# Substitutions in a minibinder against a DUF3418 protein

The target is a DUF3418 domain-containing protein from an uncultured Nocardioides species.

Target sequence: TWLRHYPRYLAAVAQRRERLPREVNRDRQLMDQVSGLQEAYLHRLAALPEGRLPSQQLRRVGWLLEEYRVSLWAQQLGTSVPVSDTRIRKALDQAG

Starting binder: MSDEEVEEEMDEFLSEAMGIYKKEASEVGKLSESEKRRYSEEIKEILKRAAKILDAQLKELAQ

Every structure and binding outcome here is predicted, not measured.

## Ser40Arg and Ile43Val

Q: Would Ser40Arg with Ile43Val likely compromise the binder's hold on the target?

A: Yes, the predicted hold weakens, so the starting binder remains the incumbent, the best design so far. Its Ser40 and Ile43, in helix 2, respectively hydrogen-bond to and pack against target Tyr6. The mutant has no reliable modelled position, so neither substitution can be singled out.

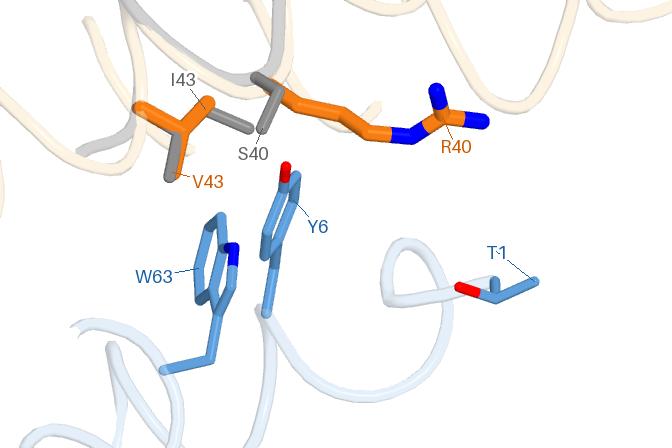
Ser40Arg and Ile43Val near target Tyr6 and Trp63, with old side chains gray, new ones orange and target residues blue. In every panel, a dashed line is a polar contact in that particular model; the text follows the consensus of the predictions, so the two can differ.

## Glu24Asp

Q: How does Glu24Asp affect the thermodynamic favourability of binding?

A: It is predicted to be about unchanged, and the incumbent stays. In helix 1, Glu24 rests against target Leu3. The shorter aspartate keeps the charge but makes no lasting contact. That packing may be dispensable, or offset by gains elsewhere, such as binder Leu47 meeting target Tyr6.

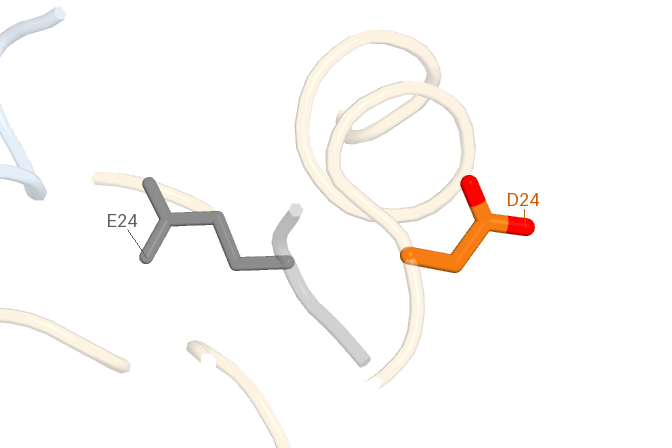
Glu24Asp, with the old binder overlaid on the new pose and no target residue close enough to draw.

## Ile43Thr, Leu47Phe and Asp55Tyr

Q: What impact do Ile43Thr, Leu47Phe and Asp55Tyr have on predicted binding strength?

A: Predicted strength decreases, and the incumbent stays. Along helix 2, Ile43 meets target Tyr6, Leu47 lies against target Tyr9, Leu10 and Glu66, and Asp55 forms a salt bridge with target Arg16. Added polarity, extra bulk or the lost charge could each hurt, but the mutant's placement is too uncertain to tell.

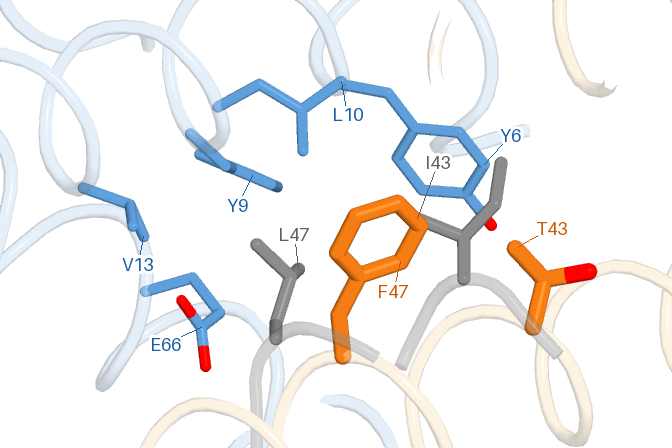
Leu47Phe and Ile43Thr, overlaid on the incumbent's pose, beside target Tyr6, Tyr9, Leu10 and Glu66.

## Met10Arg and Leu54Tyr

Q: Which is predicted to bind more strongly, the Met10Arg and Leu54Tyr mutant or the incumbent?

A: The incumbent appears far stronger in the model and stays. Met10 in helix 1 and Leu54 in helix 2 both touch target Arg17, with Leu54 also meeting target Arg16 and Leu20. Charge repulsion or crowding by tyrosine is plausible, though no dependable model of this complex emerges.

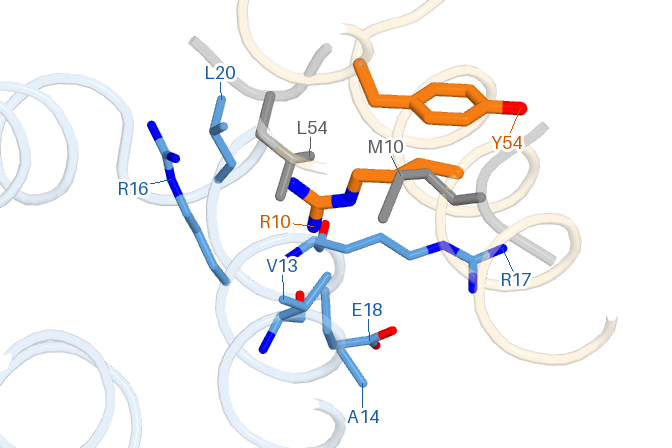
Leu54Tyr and Met10Arg, overlaid on the incumbent's pose, near target Arg16, Arg17 and Leu20.

## Leu58Thr

Q: With Leu58Thr, would the complex be more or less stable?

A: More stable, by prediction, making this mutant the incumbent. Late in helix 2, Leu58 touches target Leu20, Val24, Asp27, Arg28 and Met31. Threonine gives up Leu20 and Val24 but hydrogen-bonds to Asp27, while binder Gln57 and Lys59 pick up target Leu20 and Met31. A small hydroxyl-bearing residue seems to suit this partly charged patch.

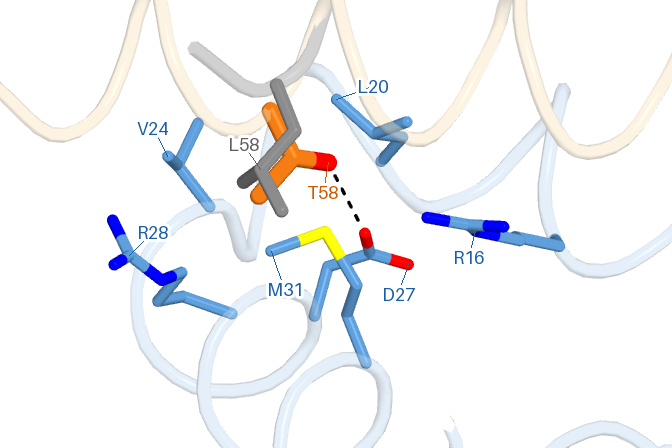
Leu58Thr among target Leu20, Val24, Asp27, Arg28 and Met31.

## Ile43Tyr and Asp55Ile

Q: Would Ile43Tyr with Asp55Ile likely loosen the binder's hold?

A: Yes, the predicted hold is much weaker, and the incumbent stays. These helix 2 substitutions put a large ring where Ile43 meets target Tyr6 and remove the charge that pairs with target Arg16. Either could matter, as the mutant cannot be placed with confidence.

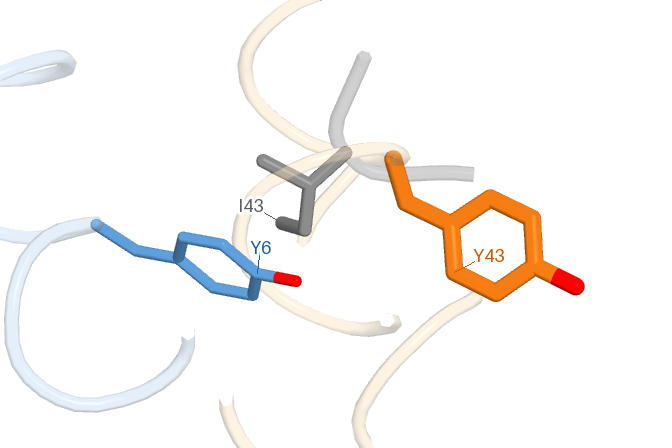
Ile43Tyr, overlaid on the incumbent's pose, beside target Tyr6.

## Glu24Gln and Asp55Glu

Q: How do Glu24Gln and Asp55Glu affect the favourability of binding?

A: Predicted favourability drops sharply, and the incumbent stays. Glutamine removes the binder's charge beside target Leu3, while glutamate lengthens the acid that pairs with target Arg16. Both look conservative, and without a trustworthy pose the contacts cannot explain the drop.

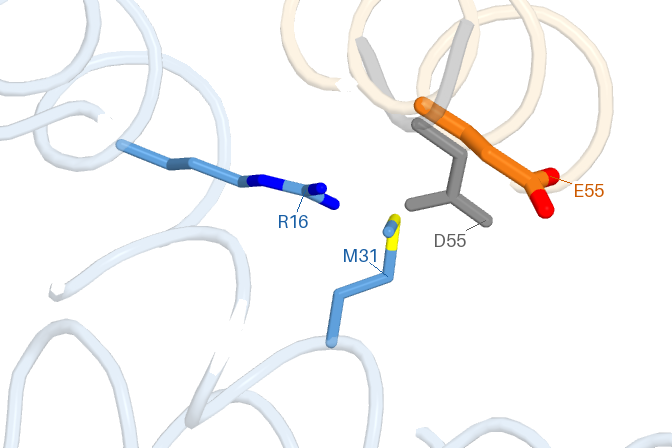
Asp55Glu near target Arg16 and Met31.

## Glu24Trp, Ala50Lys and Gln57Met

Q: What do Glu24Trp, Ala50Lys and Gln57Met do to computed binding strength?

A: Predicted strength falls steeply, and the incumbent stays. Glu24 lies against target Leu3, while in helix 2 Ala50 grazes target Val13 and Gln57 meets target Leu20. Tryptophan and lysine add considerable bulk and make the binder more positive, but the mutant's position is unresolved and the cause unclear.

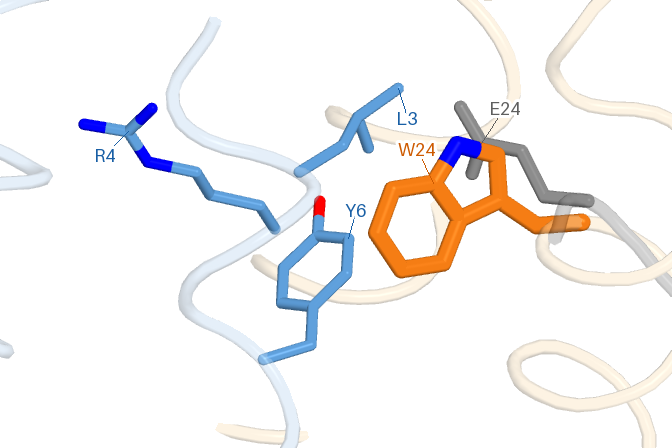
Glu24Trp near target Leu3, Arg4 and Tyr6.

## Met10Trp, Val28Leu and Thr58Asp

Q: Which is expected to bind more strongly, the Met10Trp, Val28Leu and Thr58Asp mutant or the incumbent?

A: The incumbent is predicted to be stronger and stays. Trp10 keeps target Arg17 and adds Val13, and binder loop residue 28 still only brushes target Leu3. Asp58 gains a salt bridge to target Arg28 but sits near the like-charged target Asp27, which threonine hydrogen-bonds. That repulsion, or the loss of binder Asp11's salt bridge to Arg17, may outweigh the gains.

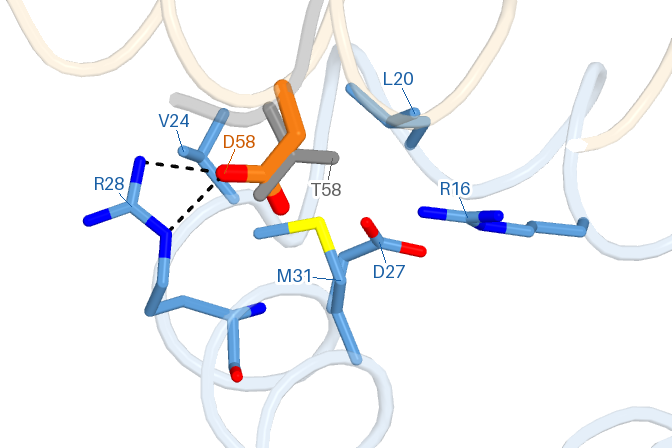
Thr58Asp beside target Asp27, Arg28 and Met31.

## Glu4Lys, Lys48Ile and Ala62Leu

Q: With Glu4Lys, Lys48Ile and Ala62Leu, would the complex be more or less stable?

A: The model says more stable, and all three enter the incumbent. Position 4 in helix 1 has no consistent contact either way. In helix 2, Ile48 reaches target Leu42, which lysine does not, and Leu62 packs against target Val24 and Arg28, which alanine only grazes. Added hydrophobic contact plausibly helps, though no substitution is tested alone.

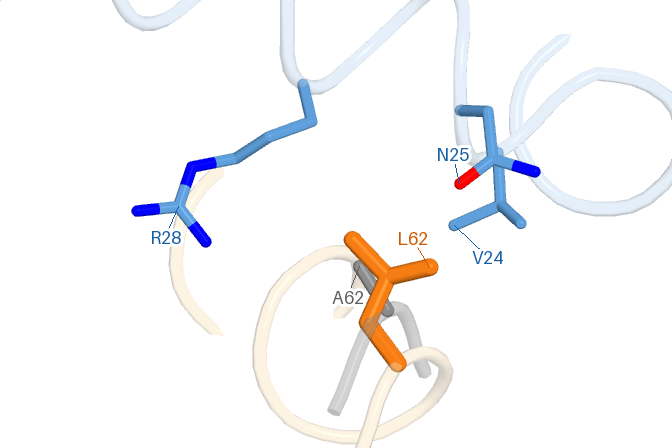
Ala62Leu beside target Val24, Asn25 and Arg28.

## Glu24His and Leu54Met

Q: Would Glu24His with Leu54Met likely compromise the binder's hold?

A: Yes, the modelled hold weakens, and the incumbent stays. His24 still meets target Leu3, and Met54 still meets target Arg16, Arg17 and Leu20. Elsewhere, binder Ala17 and Thr58 lose target Leu10 and Val24, respectively, suggesting a subtly altered fit.

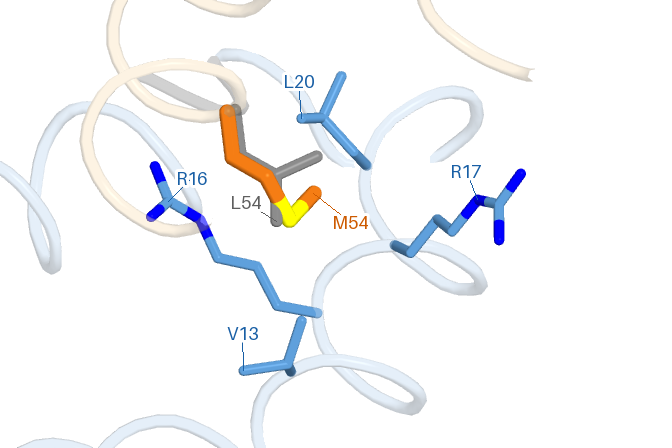
Leu54Met among target Val13, Arg16, Arg17 and Leu20.

## Ile43Leu

Q: How does Ile43Leu affect the thermodynamic favourability of binding?

A: It goes down in the prediction, and the incumbent stays. Both isomers pack against target Tyr6 from helix 2, so the contacts offer no explanation. Isoleucine's particular branching may fit better.

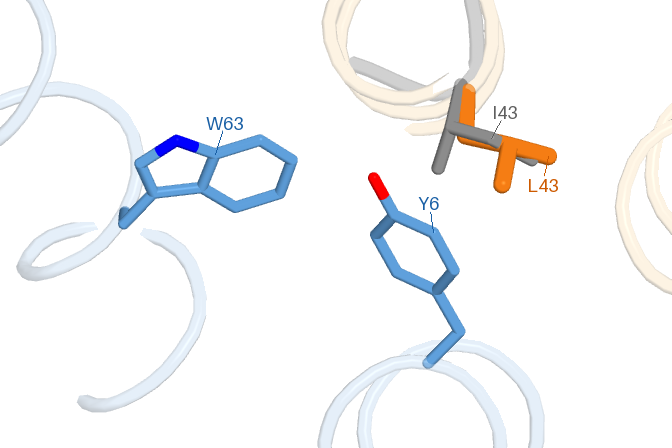
Ile43Leu near target Tyr6 and Trp63.

## Met10Val and Ala51Asn

Q: What impact do Met10Val and Ala51Asn have on modelled binding strength?

A: Predicted strength increases greatly, and both join the incumbent. Val10 preserves the contact with target Arg17. Midway along helix 2, Ala51 hardly reaches target Arg16 and Arg69, whereas asparagine hydrogen-bonds to both, its amide oxygen being a natural acceptor for arginine. Binder Leu14 also gains target Leu10 and Ala14. The new bonds are an attractive explanation, but valine may share the credit.

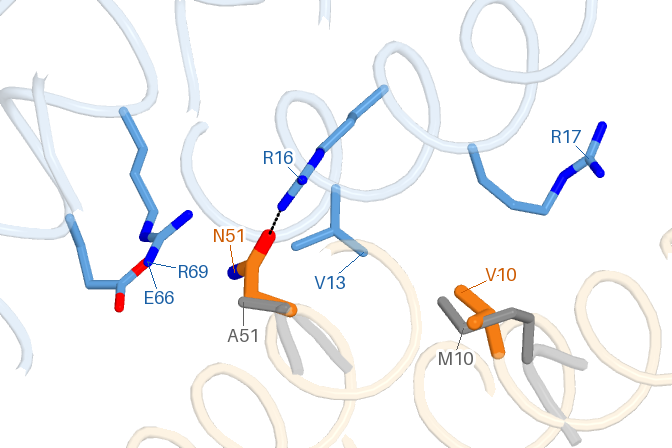
Ala51Asn and Met10Val near target Arg16, Arg17 and Arg69.

## Asp3Gln, Glu7His and Ile43Leu

Q: Which is predicted to bind more strongly, the Asp3Gln, Glu7His and Ile43Leu mutant or the incumbent?

A: The incumbent is computed to be far stronger and stays. In helix 1, Gln3 firms up a marginal contact with target Pro21. His7 and Leu43 keep their packing on target Arg17 and Tyr6, respectively, and add backbone hydrogen bonds. These gains do not explain the result, but Ile43Leu is already unfavourable alone, and removing acids near Arg17 may add to the cost.

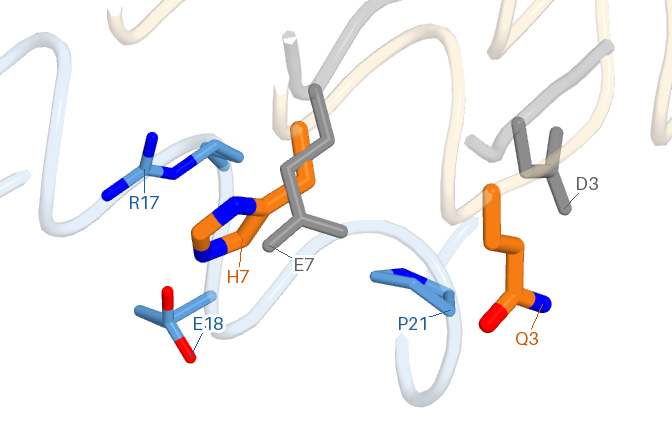
Glu7His and Asp3Gln near target Arg17, Glu18 and Pro21.

## Leu54Arg

Q: With Leu54Arg, would the complex be more or less stable?

A: It is expected to be less stable, and the incumbent stays. Arginine hydrogen-bonds to the backbone of target Val13, but gives up leucine's contact with target Leu20 and brings positive charge close to target Arg17. Binder Asn51 also loses its bond to target Arg16. Leucine's compact, nonpolar shape seems better suited here.

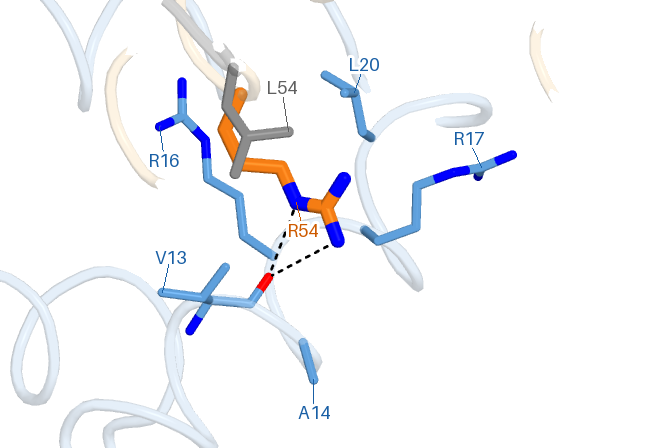
Leu54Arg among target Val13, Arg16, Arg17 and Leu20.

## Lys36Val and Arg37Leu

Q: Would Lys36Val with Arg37Leu likely loosen the binder's hold?

A: Unlikely; the predicted hold is about the same, and the incumbent stays. Early in helix 2, Val36 just brushes target Thr1, where lysine has no lasting contact. Leu37 keeps the packing on target Arg59 and removes a like-charge pairing, to no evident benefit.

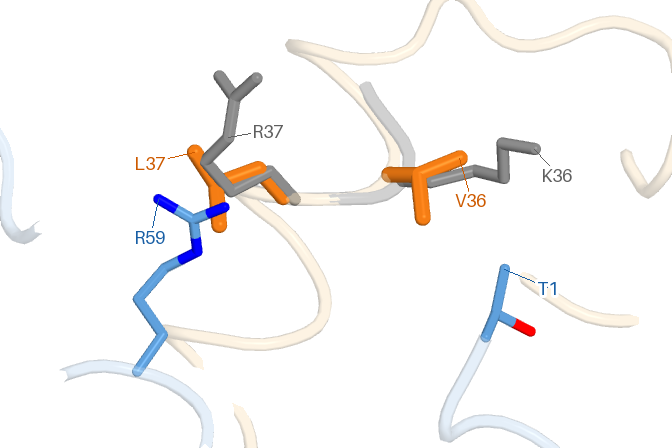
Arg37Leu and Lys36Val near target Thr1 and Arg59.

## Leu14Ile and Leu54Glu

Q: How do Leu14Ile and Leu54Glu affect the favourability of binding?

A: Predicted favourability goes down, and the incumbent stays. In helix 1, Ile14 keeps target Val13 and Ala14 but loses Leu10. Glu54 retains leucine's partners and hydrogen-bonds to the backbone of target Arg17, yet forms no salt bridge. Binder Asn51 loses its bonds to target Arg16 and Arg69, and Ile48 loses target Leu42, which may explain the decline.

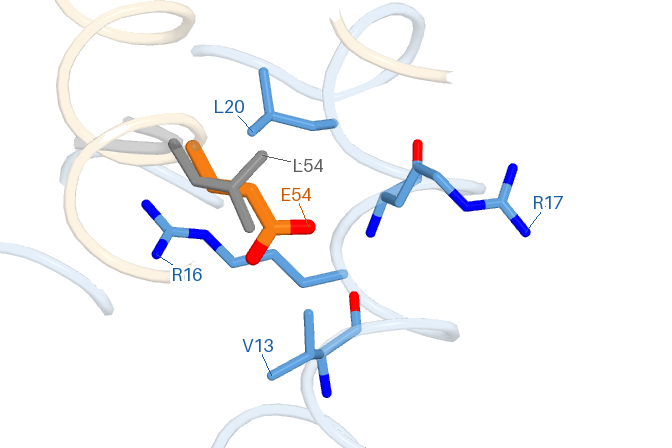
Leu54Glu among target Val13, Arg16, Arg17 and Leu20.

## Glu24Arg

Q: What impact does Glu24Arg have on expected binding strength?

A: Predicted strength decreases, and the incumbent stays. Arginine only skims target Leu3, but aspartate loses that contact without penalty, so charge is the likelier cause. Every mutant lacking an acid at binder position 24 fares worse, although only this one removes it without other substitutions.

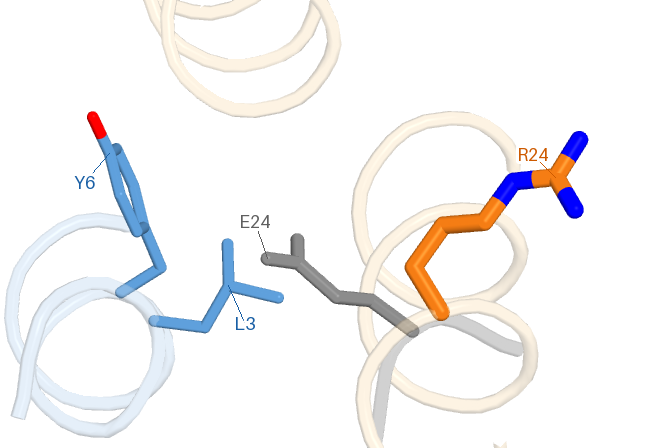
Glu24Arg near target Leu3 and Tyr6.

## What the predictions favor

The best design carries Glu4Lys, Met10Val, Lys48Ile, Ala51Asn, Leu58Thr and Ala62Leu, and is predicted to bind far better than the starting binder.

Final binder: MSDKEVEEEVDEFLSEAMGIYKKEASEVGKLSESEKRRYSEEIKEILIRANKILDAQTKELLQ

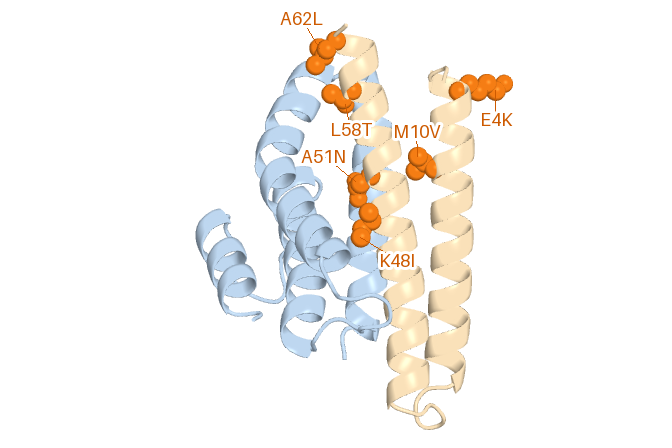
The final complex, with the target pale blue, the binder pale orange and substituted side chains as orange spheres.

The predictions favor nonpolar packing along the target's helices. Binder Leu14, Tyr21, Ile43 and Leu47 cover the surface around target Tyr6, Leu10 and Val13, while Leu54 lies against target Arg16, Arg17 and Leu20. Binder Val10, Ile48 and Leu62 meet target Arg17, Leu42 and Val24, respectively, though each arrives with other substitutions.

Among the target's charged residues, the predictions favor short polar partners on the binder: Thr58 for Asp27, Asn51 for Arg16 and Arg69, and Asp55 for Arg16. Only threonine's benefit is shown in isolation. An acid is preferred at binder position 24, while positions 36 and 37 appear tolerant.

They argue against replacing binder Ile43, even with leucine, and against arginine at 24 or 54. On the weaker evidence of combined substitutions, avoid other replacements of Leu54 or Asp55, arginine or tryptophan at 10, and an acid at 58 beside target Asp27.